# Replacements in an antibody Fv designed against Paraburkholderia saeva excisionase

Target excisionase sequence: MSLNFRPVVWVTVEKAAELTGRSMDSFNHLVRDGRLVEGKHWKWSPDNRRHINLEAYDEWVETSSSKGSTRGRRPSMSAPTANE

Starting Fv, numbered sequentially along each of its heavy and light chains: VH: EVQLQESGPSLVKPSQTLSLTCSVTGDSITYNEWSWIRKFPGNKLEYMGYIESGGSTYYHPSLKSRISITRDTSKNQYYLQLNSVTTEDTATYYCASELPMVWGAGTTVTVSS VL: DIVLTQSPATLSVTPGDSVSLSCRASQSVSNNFHWYQQKSHESPRLLIKYISTRASGIPSRFSGSGSGTDFTLSINSVETEDFGMYFCQQMTGYLTTFGGGTKLEIK

Co-folded model of the target and the binder:
Amino acid sequence: MSLNFRPVVWVTVEKAAELTGRSMDSFNHLVRDGRLVEGKHWKWSPDNRRHINLEAYDEWVETSSSKGSTRGRRPSMSAPTANE
Amino acid sequence: EVQLQESGPSLVKPSQTLSLTCSVTGDSITYNEWSWIRKFPGNKLEYMGYIESGGSTYYHPSLKSRISITRDTSKNQYYLQLNSVTTEDTATYYCASELPMVWGAGTTVTVSS
Amino acid sequence: DIVLTQSPATLSVTPGDSVSLSCRASQSVSNNFHWYQQKSHESPRLLIKYISTRASGIPSRFSGSGSGTDFTLSINSVETEDFGMYFCQQMTGYLTTFGGGTKLEIK
Repeated sequence: MSLNFRPVVWVTVEKAAELTGRSMDSFNHLVRDGRLVEGKHWKWSPDNRRHINLEAYDEWVETSSSKGSTRGRRPSMSAPTANE
Repeated sequence: EVQLQESGPSLVKPSQTLSLTCSVTGDSITYNEWSWIRKFPGNKLEYMGYIESGGSTYYHPSLKSRISITRDTSKNQYYLQLNSVTTEDTATYYCASELPMVWGAGTTVTVSS
Repeated sequence: DIVLTQSPATLSVTPGDSVSLSCRASQSVSNNFHWYQQKSHESPRLLIKYISTRASGIPSRFSGSGSGTDFTLSINSVETEDFGMYFCQQMTGYLTTFGGGTKLEIK
């Protein structure tokens, strides 16, 4: 029997963006749209950082494999003002 | 622990631009979402808009033509600019982090000649 | 825009009474529904998040319930420190809206 590192389940939204290639803002939009569920896919840490459950996220990606499903269009936003 | 503090003028004349600063301590503004909310006389709250961790902004439709929210990540501050104010913009203005919403102390701005 | 209508506008009670504050949405809202308390000369404080979960440090006499368009904040045995304003909040899509508030005051 060998000792193994425990897999990291909850990562900051910054790290999730790095690992998945999705932007932080894209994650935050999924959260605000209710597509990712609080407590399952994401949560606030006690120090108020948004964390993503990578395993739950991967499962979520698999559920969207239903082709032809009607999805709500993202609401039209005011012209975005980016600081970058 | 996150703390937010509003600063700016307490009196602004009609048709001028209201400019407020929110100074954030205890967290970096690049890690959360940051909003401006105002409370009118009579205790009605209005969510004015927010800026995301990546810098994108979202505004209440009624304010879209005259509001701007910006930030300076090096100062850990974000800003409200509200153009063409009228007496109906008299309110207590709060900056806040998003969920859980932690509110600043609030600053009362009067729009009057 | 989703309108949140709180009732009553003012609720006068004696300490020890149990009360319910109502918030009705103009259309169905998600579980991004929260309650805040604001005492005189203070900033709003989160009481209940996601309909029914008490925020950290909130006494068990506060509870939330509801779904769809009808939501309730309950306070069992009101204490003197509970007097003040109570606001509901919903976040559907990108923008938050607040209810008009209920003032809880001593009878």

All structures and binding effects described here were computed predictions, not measurements.

## Step 1: light T96K

With light T96K, binding was predicted to be poorer than for the starting design, which served as the reference. The replacement put a long, positively charged side chain in place of a small polar one in CDR-L3. Neither Fv could be placed reliably on the target, so contacts offered no explanation. Thr96 was kept.

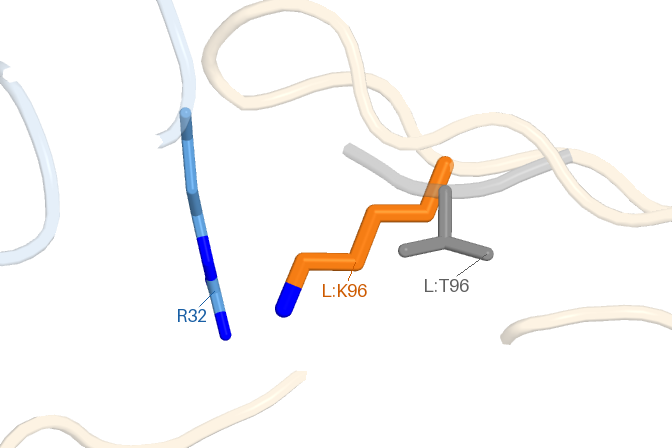
Light T96K near target Arg32, with the old side chain in gray, the new one in orange and target residues in blue. These views use one predicted model apiece and draw its polar contacts as dashes; the text follows the consensus of the predictions, so the two can differ.

## Step 2: heavy D27P, S56D and L99N; light Y50R

The variant with heavy D27P, S56D and L99N and light Y50R probably bound less strongly than the reference, according to the prediction. The replacements altered all three heavy CDRs and CDR-L2, moving charges and removing two large nonpolar surfaces. The pose remained uncertain and their effects could not be separated. None was retained.

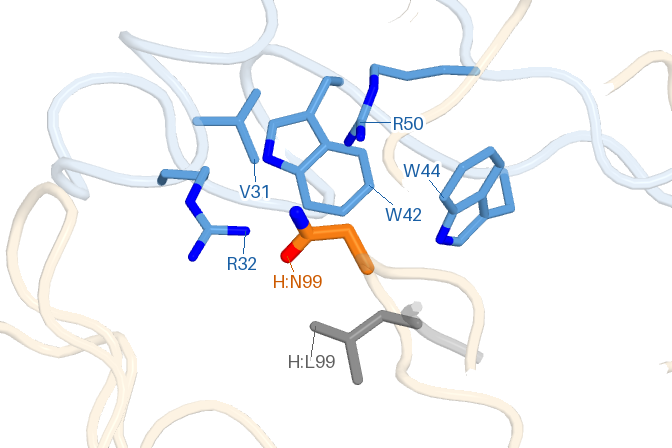
Heavy L99N with target Val31, Arg32, Trp42, Trp44 and Arg50.

## Step 3: heavy Y31Q, E33D, Y50M and T57Y

Together, heavy Y31Q, E33D, Y50M and T57Y appeared to hurt predicted binding. The set removed an aromatic ring and shortened an acid in CDR-H1, while CDR-H2 lost one tyrosine and gained another. No dependable binding mode emerged to account for the decline, and the reference stood.

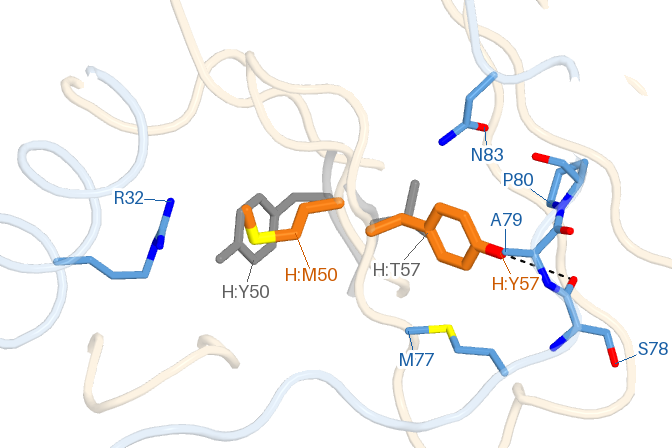
Heavy T57Y and Y50M with target Arg32, Met77, Ser78, Ala79, Pro80 and Asn83.

## Step 4: light M91W

When light M91W was made, binding was expected to be comparable to the reference. A rigid, bulky indole replaced a flexible side chain in CDR-L3 without settling the Fv on a site. Met91 was kept.

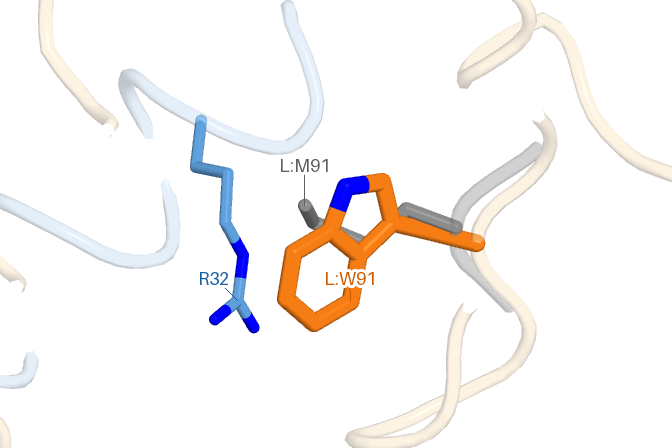
Light M91W with target Arg32.

## Step 5: heavy E33D, E52D, G54S and P100L

The heavy E33D, E52D, G54S and P100L variant was predicted to bind about as strongly as the reference. It shortened two acids and replaced a glycine and a proline, residues that often shape loops. With both poses unresolved, the tie said little about what these positions would tolerate in a formed interface. The set was dropped.

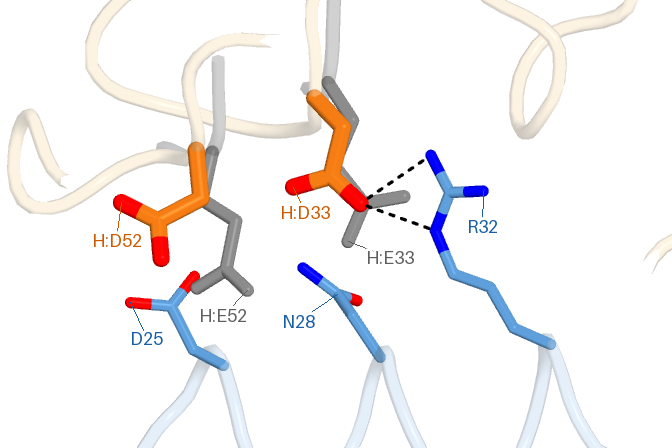
Heavy E33D and E52D with target Asp25, Asn28 and Arg32.

## Step 6: heavy Y58Q

Heavy Y58Q seemed neutral for modelled binding. Exchanging an aromatic ring for an amide in CDR-H2 left the placement of the Fv as uncertain as before, and Tyr58 stayed.

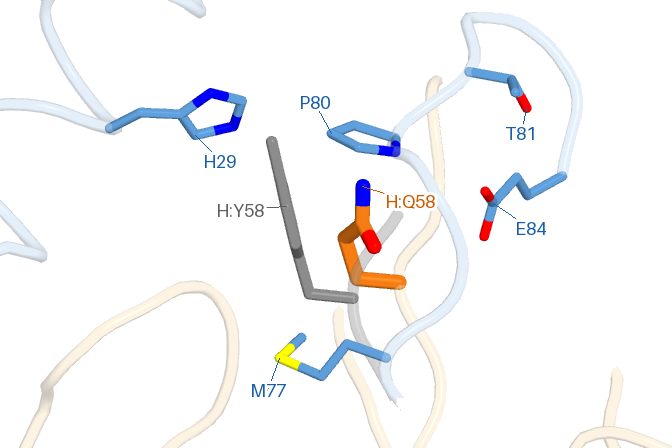
Heavy Y58Q with target His29, Met77, Pro80, Thr81 and Glu84.

## Step 7: heavy D27E, S56Y and E98I; light L95S

With heavy D27E, S56Y and E98I and light L95S, binding was predicted to be poorer. The set lengthened an acid in CDR-H1, added a ring to CDR-H2, removed a charge from CDR-H3 and made CDR-L3 more polar. There were no trustworthy contacts from which to identify a cause. The starting design remained the reference.

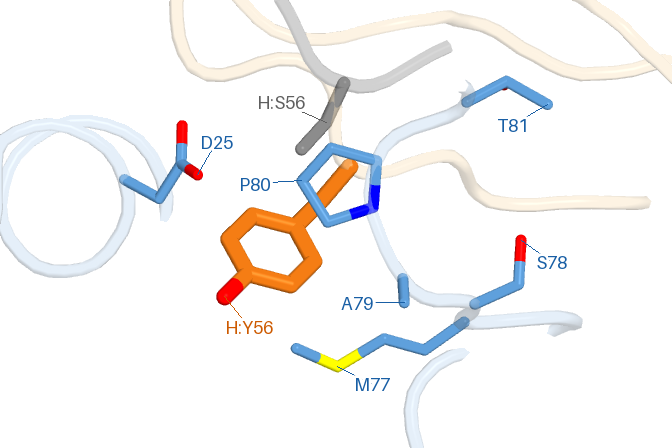
Heavy S56Y with target Asp25, Met77, Ser78, Ala79, Pro80 and Thr81.

## Step 8: light S30I, N31R, M91L and G93A

The light S30I, N31R, M91L and G93A variant was predicted to bind far more strongly, and it became the reference. For the first time, the Fv adopted a well-defined pose.

In CDR-L1, Arg31 hydrogen-bonded to the backbone of target Gly34 and lay against that residue and Val37, while Ile30 only grazed target Asp33, Gly34 and Arg35. In CDR-L3, Ala93 rested on target His29 and its backbone hydrogen-bonded to target Arg32 and Asp33. Light Leu91 made slight contact with target Arg32.

The two loops thus met the end of a target helix and the loop following it. Arginine has the reach to donate hydrogen bonds to exposed backbone, and alanine restricts a loop more than glycine while adding little bulk. Either property may have helped, but no replacement was tested alone, so the gain belonged to the set.

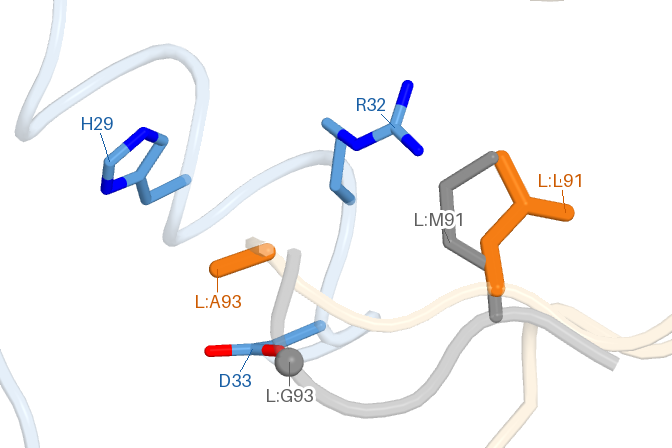
Light G93A and M91L with target His29, Arg32 and Asp33.

## Step 9: heavy S53V

Heavy S53V appeared to help predicted binding and was carried forward. Ser53 in CDR-H2 had hydrogen-bonded to target Asn28, whereas Val53 only brushed target Met24, Asp25 and Asn28. Heavy Tyr58 also lost its close packing against target His29. These changes did not readily explain an improvement. A small, branched nonpolar side chain may have suited the helix surface near Met24, and the serine hydrogen bond was evidently dispensable.

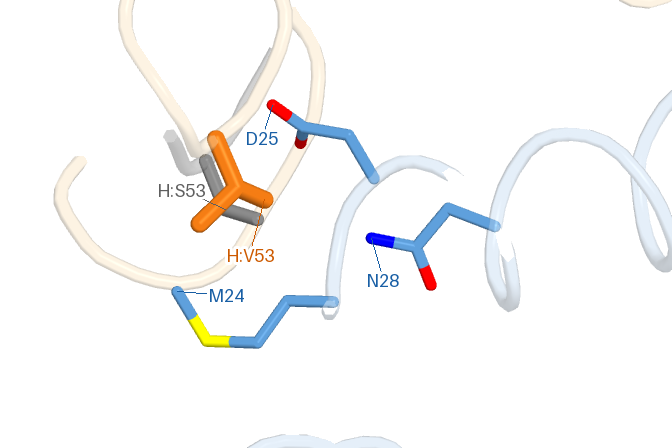
Heavy S53V with target Met24, Asp25 and Asn28.

## Step 10: heavy Y31F, Y50W and Y58E; light T92S

When heavy Y31F, Y50W and Y58E were combined with light T92S, binding was expected to be poorer, and the set was rejected. Heavy Phe31 still lay against target Arg49, and light Ser92 preserved the backbone hydrogen bond to target Arg32. Heavy Trp50 packed against Arg32 but lacked the hydrogen bond that tyrosine had made. Heavy Glu58 had no persistent contact, where tyrosine had lightly touched target His29.

Elsewhere, heavy Glu52 gained packing against His29, but Arg32 lost its salt bridge to heavy Glu33 and its hydrogen bond to the light Ala93 backbone. A thinner polar network around this target arginine was a plausible cause, although it could not be traced to one replacement.

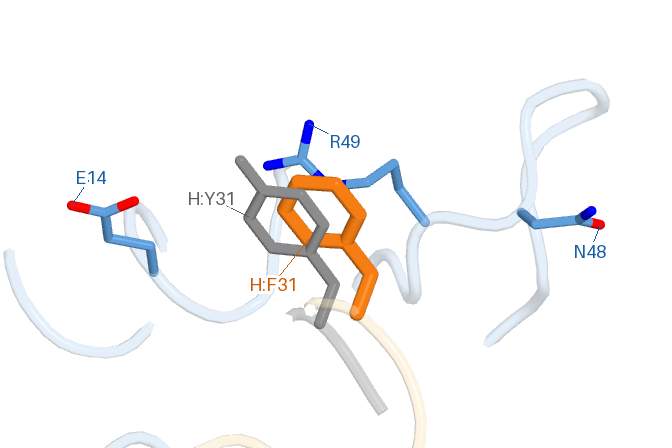
Heavy Y31F with target Glu14, Asn48 and Arg49.

## Step 11: heavy E52D

The heavy E52D variant was predicted to bind less strongly. Glu52 in CDR-H2 had packed against target Asp25, despite their like charges, and hydrogen-bonded to target His29. Aspartate, shorter by a methylene group, lost both interactions while its charge remained near Asp25. It apparently kept the electrostatic cost without the reach that compensated for it. Glu52 was retained.

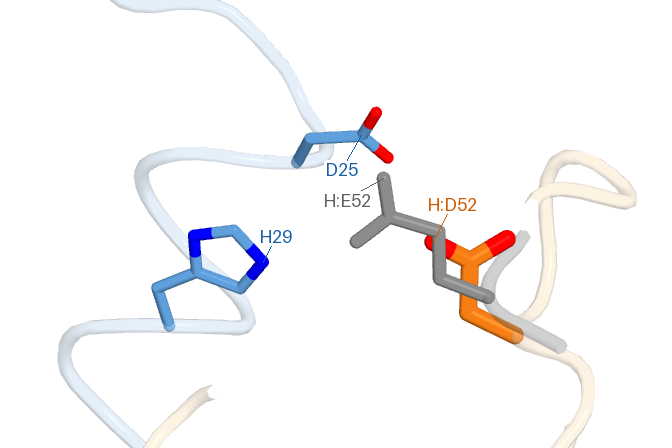
Heavy E52D with target Asp25 and His29.

## Step 12: heavy E98Y

Heavy E98Y seemed to hurt modelled binding and was not adopted. Glu98 in CDR-H3 had formed a salt bridge with target Arg32. Tyrosine instead lay against target Trp42 and Trp44, and the pose shifted. Heavy Val53 gained packing with target Met24, and light Lys49 gained a salt bridge with target Glu38.

However, heavy Leu99 lost its packing against Arg32 and its backbone hydrogen bond to Trp44, and the light Ala93 backbone lost its bond to Arg32. The new aromatic contacts apparently could not make up for the weakened hold on the arginine.

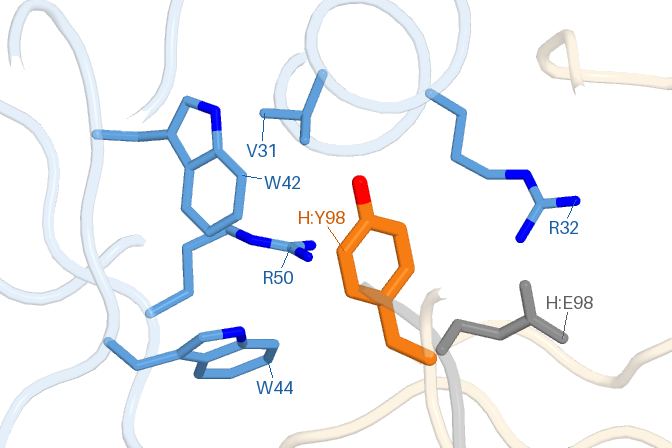
Heavy E98Y with target Val31, Arg32, Trp42, Trp44 and Arg50.

## Step 13: heavy G54S

With heavy G54S, binding was predicted to be comparable. Serine preserved the backbone hydrogen bond from this CDR-H2 position to target Asp25 and added a side-chain bond to the same residue. The addition brought no clear benefit, perhaps because water would otherwise satisfy these polar groups equally well. Gly54 remained in the reference.

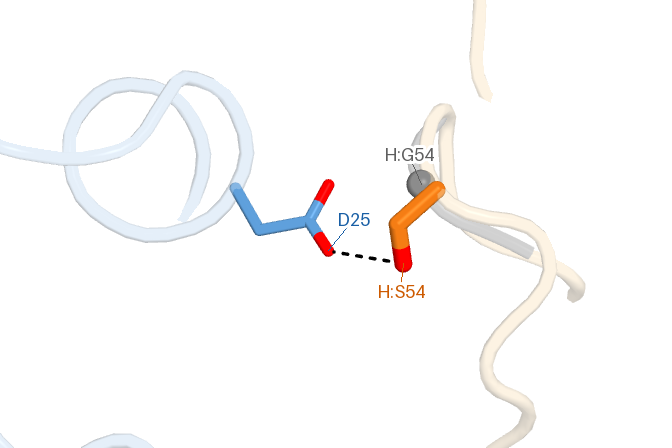
Heavy G54S with target Asp25.

## Step 14: heavy Y31N and E52R; light I30L and R31K

The variant with heavy Y31N and E52R and light I30L and R31K was predicted to bind far less strongly. Heavy Asn31 maintained contact with target Arg49, and light Leu30 packed more closely against target Arg35 than isoleucine had. Heavy Arg52, although opposite in charge to target Asp25, only skimmed it and His29, and the hydrogen bond to His29 was gone.

Light Lys31 kept the positive charge but lost the bond to the target Gly34 backbone and most of the contact with Gly34 and Val37. The losses at heavy 52 and light 31 could both have contributed, in unknown shares. The set was discarded.

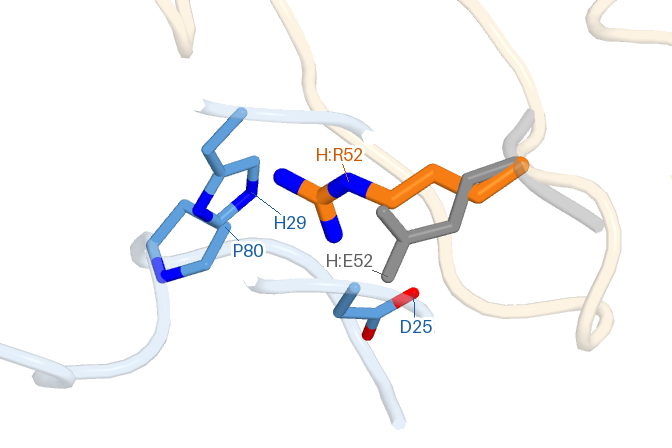
Heavy E52R with target Asp25, His29 and Pro80.

## Step 15: heavy N32H

Heavy N32H appeared to help predicted binding, and the variant became the reference. Asn32 in CDR-H1 had rested against target Trp44. Histidine kept that contact, extended it to target Asn48 and hydrogen-bonded to the Asn48 backbone. A flat ring that can also donate a hydrogen bond plausibly suited this mixed aromatic and polar strand surface.

Nearby, heavy Asp27 exchanged its packing against Asn48 for a salt bridge with target Arg49, while heavy Glu33 lost a salt bridge with target Arg50. The gain may therefore have reflected this wider rearrangement as well.

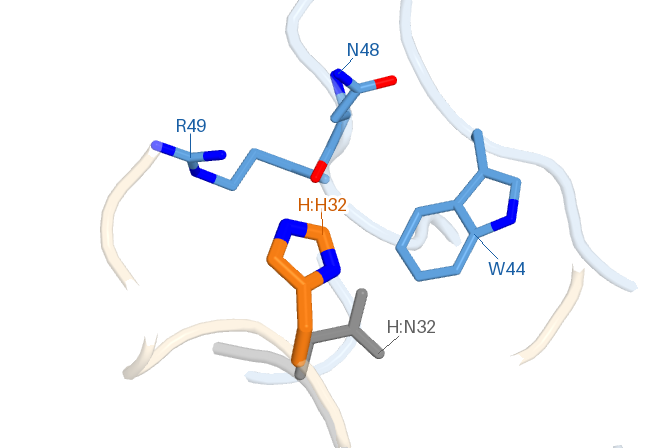
Heavy N32H with target Trp44, Asn48 and Arg49.

## Step 16: light T96S

When light T96S was made, binding was expected to be comparable. Threonine and serine both made only marginal contact with target Arg32, consistent with a minor role for the methyl group. Heavy Tyr50 lost its hydrogen bond to Arg32 without an evident penalty, suggesting that this bond alone was not decisive. Thr96 was kept.

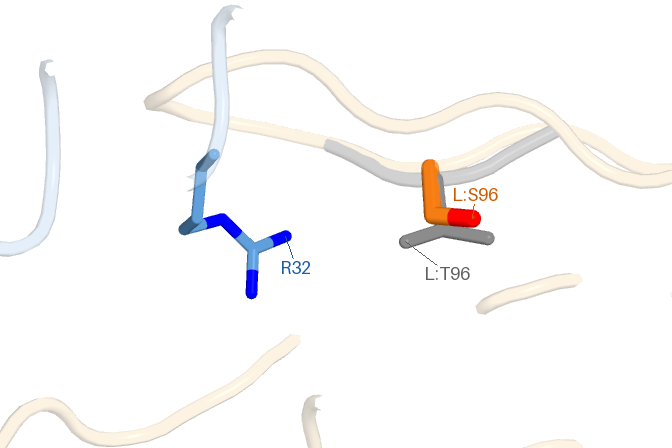
Light T96S with target Arg32.

## Step 17: heavy E52H

The heavy E52H variant was predicted to bind far less strongly, and the reference was unchanged. Histidine removed the like-charge pairing with target Asp25, and it both packed against and hydrogen-bonded to Asp25 and Asn28. Heavy Ser56 also gained a bond to Asp25. However, the bond to target His29 disappeared, and the heavy Glu33 salt bridge moved from target Arg32 to Arg50.

In the posed complexes, aspartate, arginine and histidine at heavy 52 had all lost the His29 hydrogen bond. This suggested that keeping it mattered more than relieving the repulsion with Asp25.

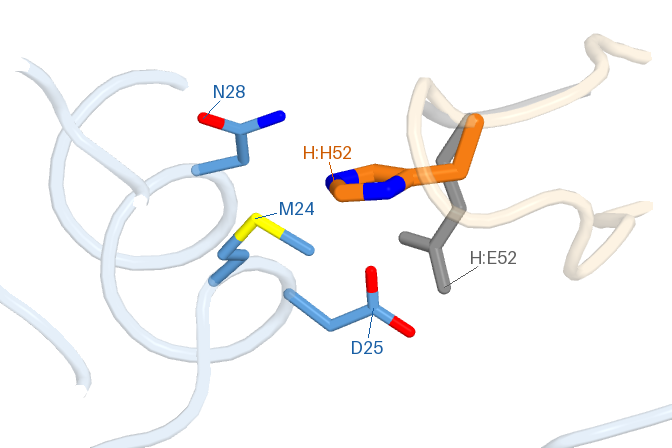
Heavy E52H with target Met24, Asp25 and Asn28.

## Step 18: heavy L99M

Heavy L99M seemed neutral for modelled binding. Like leucine, methionine at this CDR-H3 position packed against target Arg32 and kept the backbone hydrogen bond to target Trp44. It also reached target Val31, without a clear gain. Either aliphatic side chain appeared able to fill the space, and Leu99 was retained.

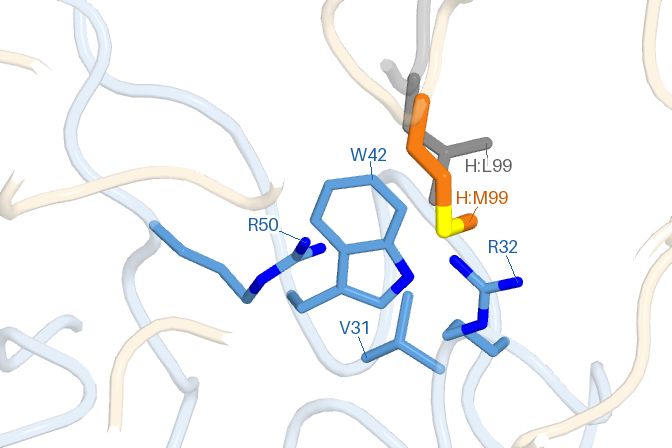
Heavy L99M with target Val31, Arg32, Trp42 and Arg50.

## The best design and what the predictions favor

The best design, from step 15, carried light S30I, N31R, M91L and G93A with heavy S53V and N32H. It had a confidently modelled interface and was predicted to bind far better than the starting Fv.

Its sequence was: VH: EVQLQESGPSLVKPSQTLSLTCSVTGDSITYHEWSWIRKFPGNKLEYMGYIEVGGSTYYHPSLKSRISITRDTSKNQYYLQLNSVTTEDTATYYCASELPMVWGAGTTVTVSS VL: DIVLTQSPATLSVTPGDSVSLSCRASQSVIRNFHWYQQKSHESPRLLIKYISTRASGIPSRFSGSGSGTDFTLSINSVETEDFGMYFCQQLTAYLTTFGGGTKLEIK

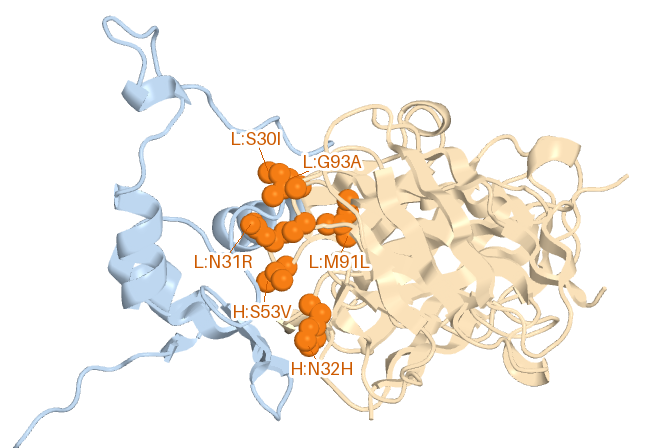
The whole final complex, with the target in pale blue, the binder in pale orange and side chains that differ from the start as orange spheres.

The predictions favored a binder that enclosed target Arg32. Acids at heavy 33 and 98 paired with its charge, while heavy Tyr50, heavy Leu99 and light Leu91 packed around it. Hydrogen bonds came from heavy Tyr50 and the light 92 and 93 backbone, and light Asn32 bound the arginine's backbone.

Along the same target helix, the models favored glutamate at heavy 52 to reach His29 and valine over serine at heavy 53, with the backbone of heavy 53 and 54 bonding to Asp25. On the target strands, they favored histidine at heavy 32 against Trp44 and Asn48, with heavy Asp27 and Tyr31 engaging Arg49.

Arginine at light 31 and alanine at light 93 fitted the region from target His29 to Val37, although their support came only from combined replacements. Light Lys49 and Tyr50 held target Glu38. Heavy Tyr58, heavy Lys64 and light Tyr94 contacted the target's C-terminal loop, but their contribution was not established.

Serine at heavy 54 or light 96 and methionine at heavy 99 were tolerated without predicted benefit. The predictions argued against shortening or recharging heavy Glu52, placing an aromatic ring at heavy 98, or gaining peripheral contacts at the expense of the salt bridges to target Arg32.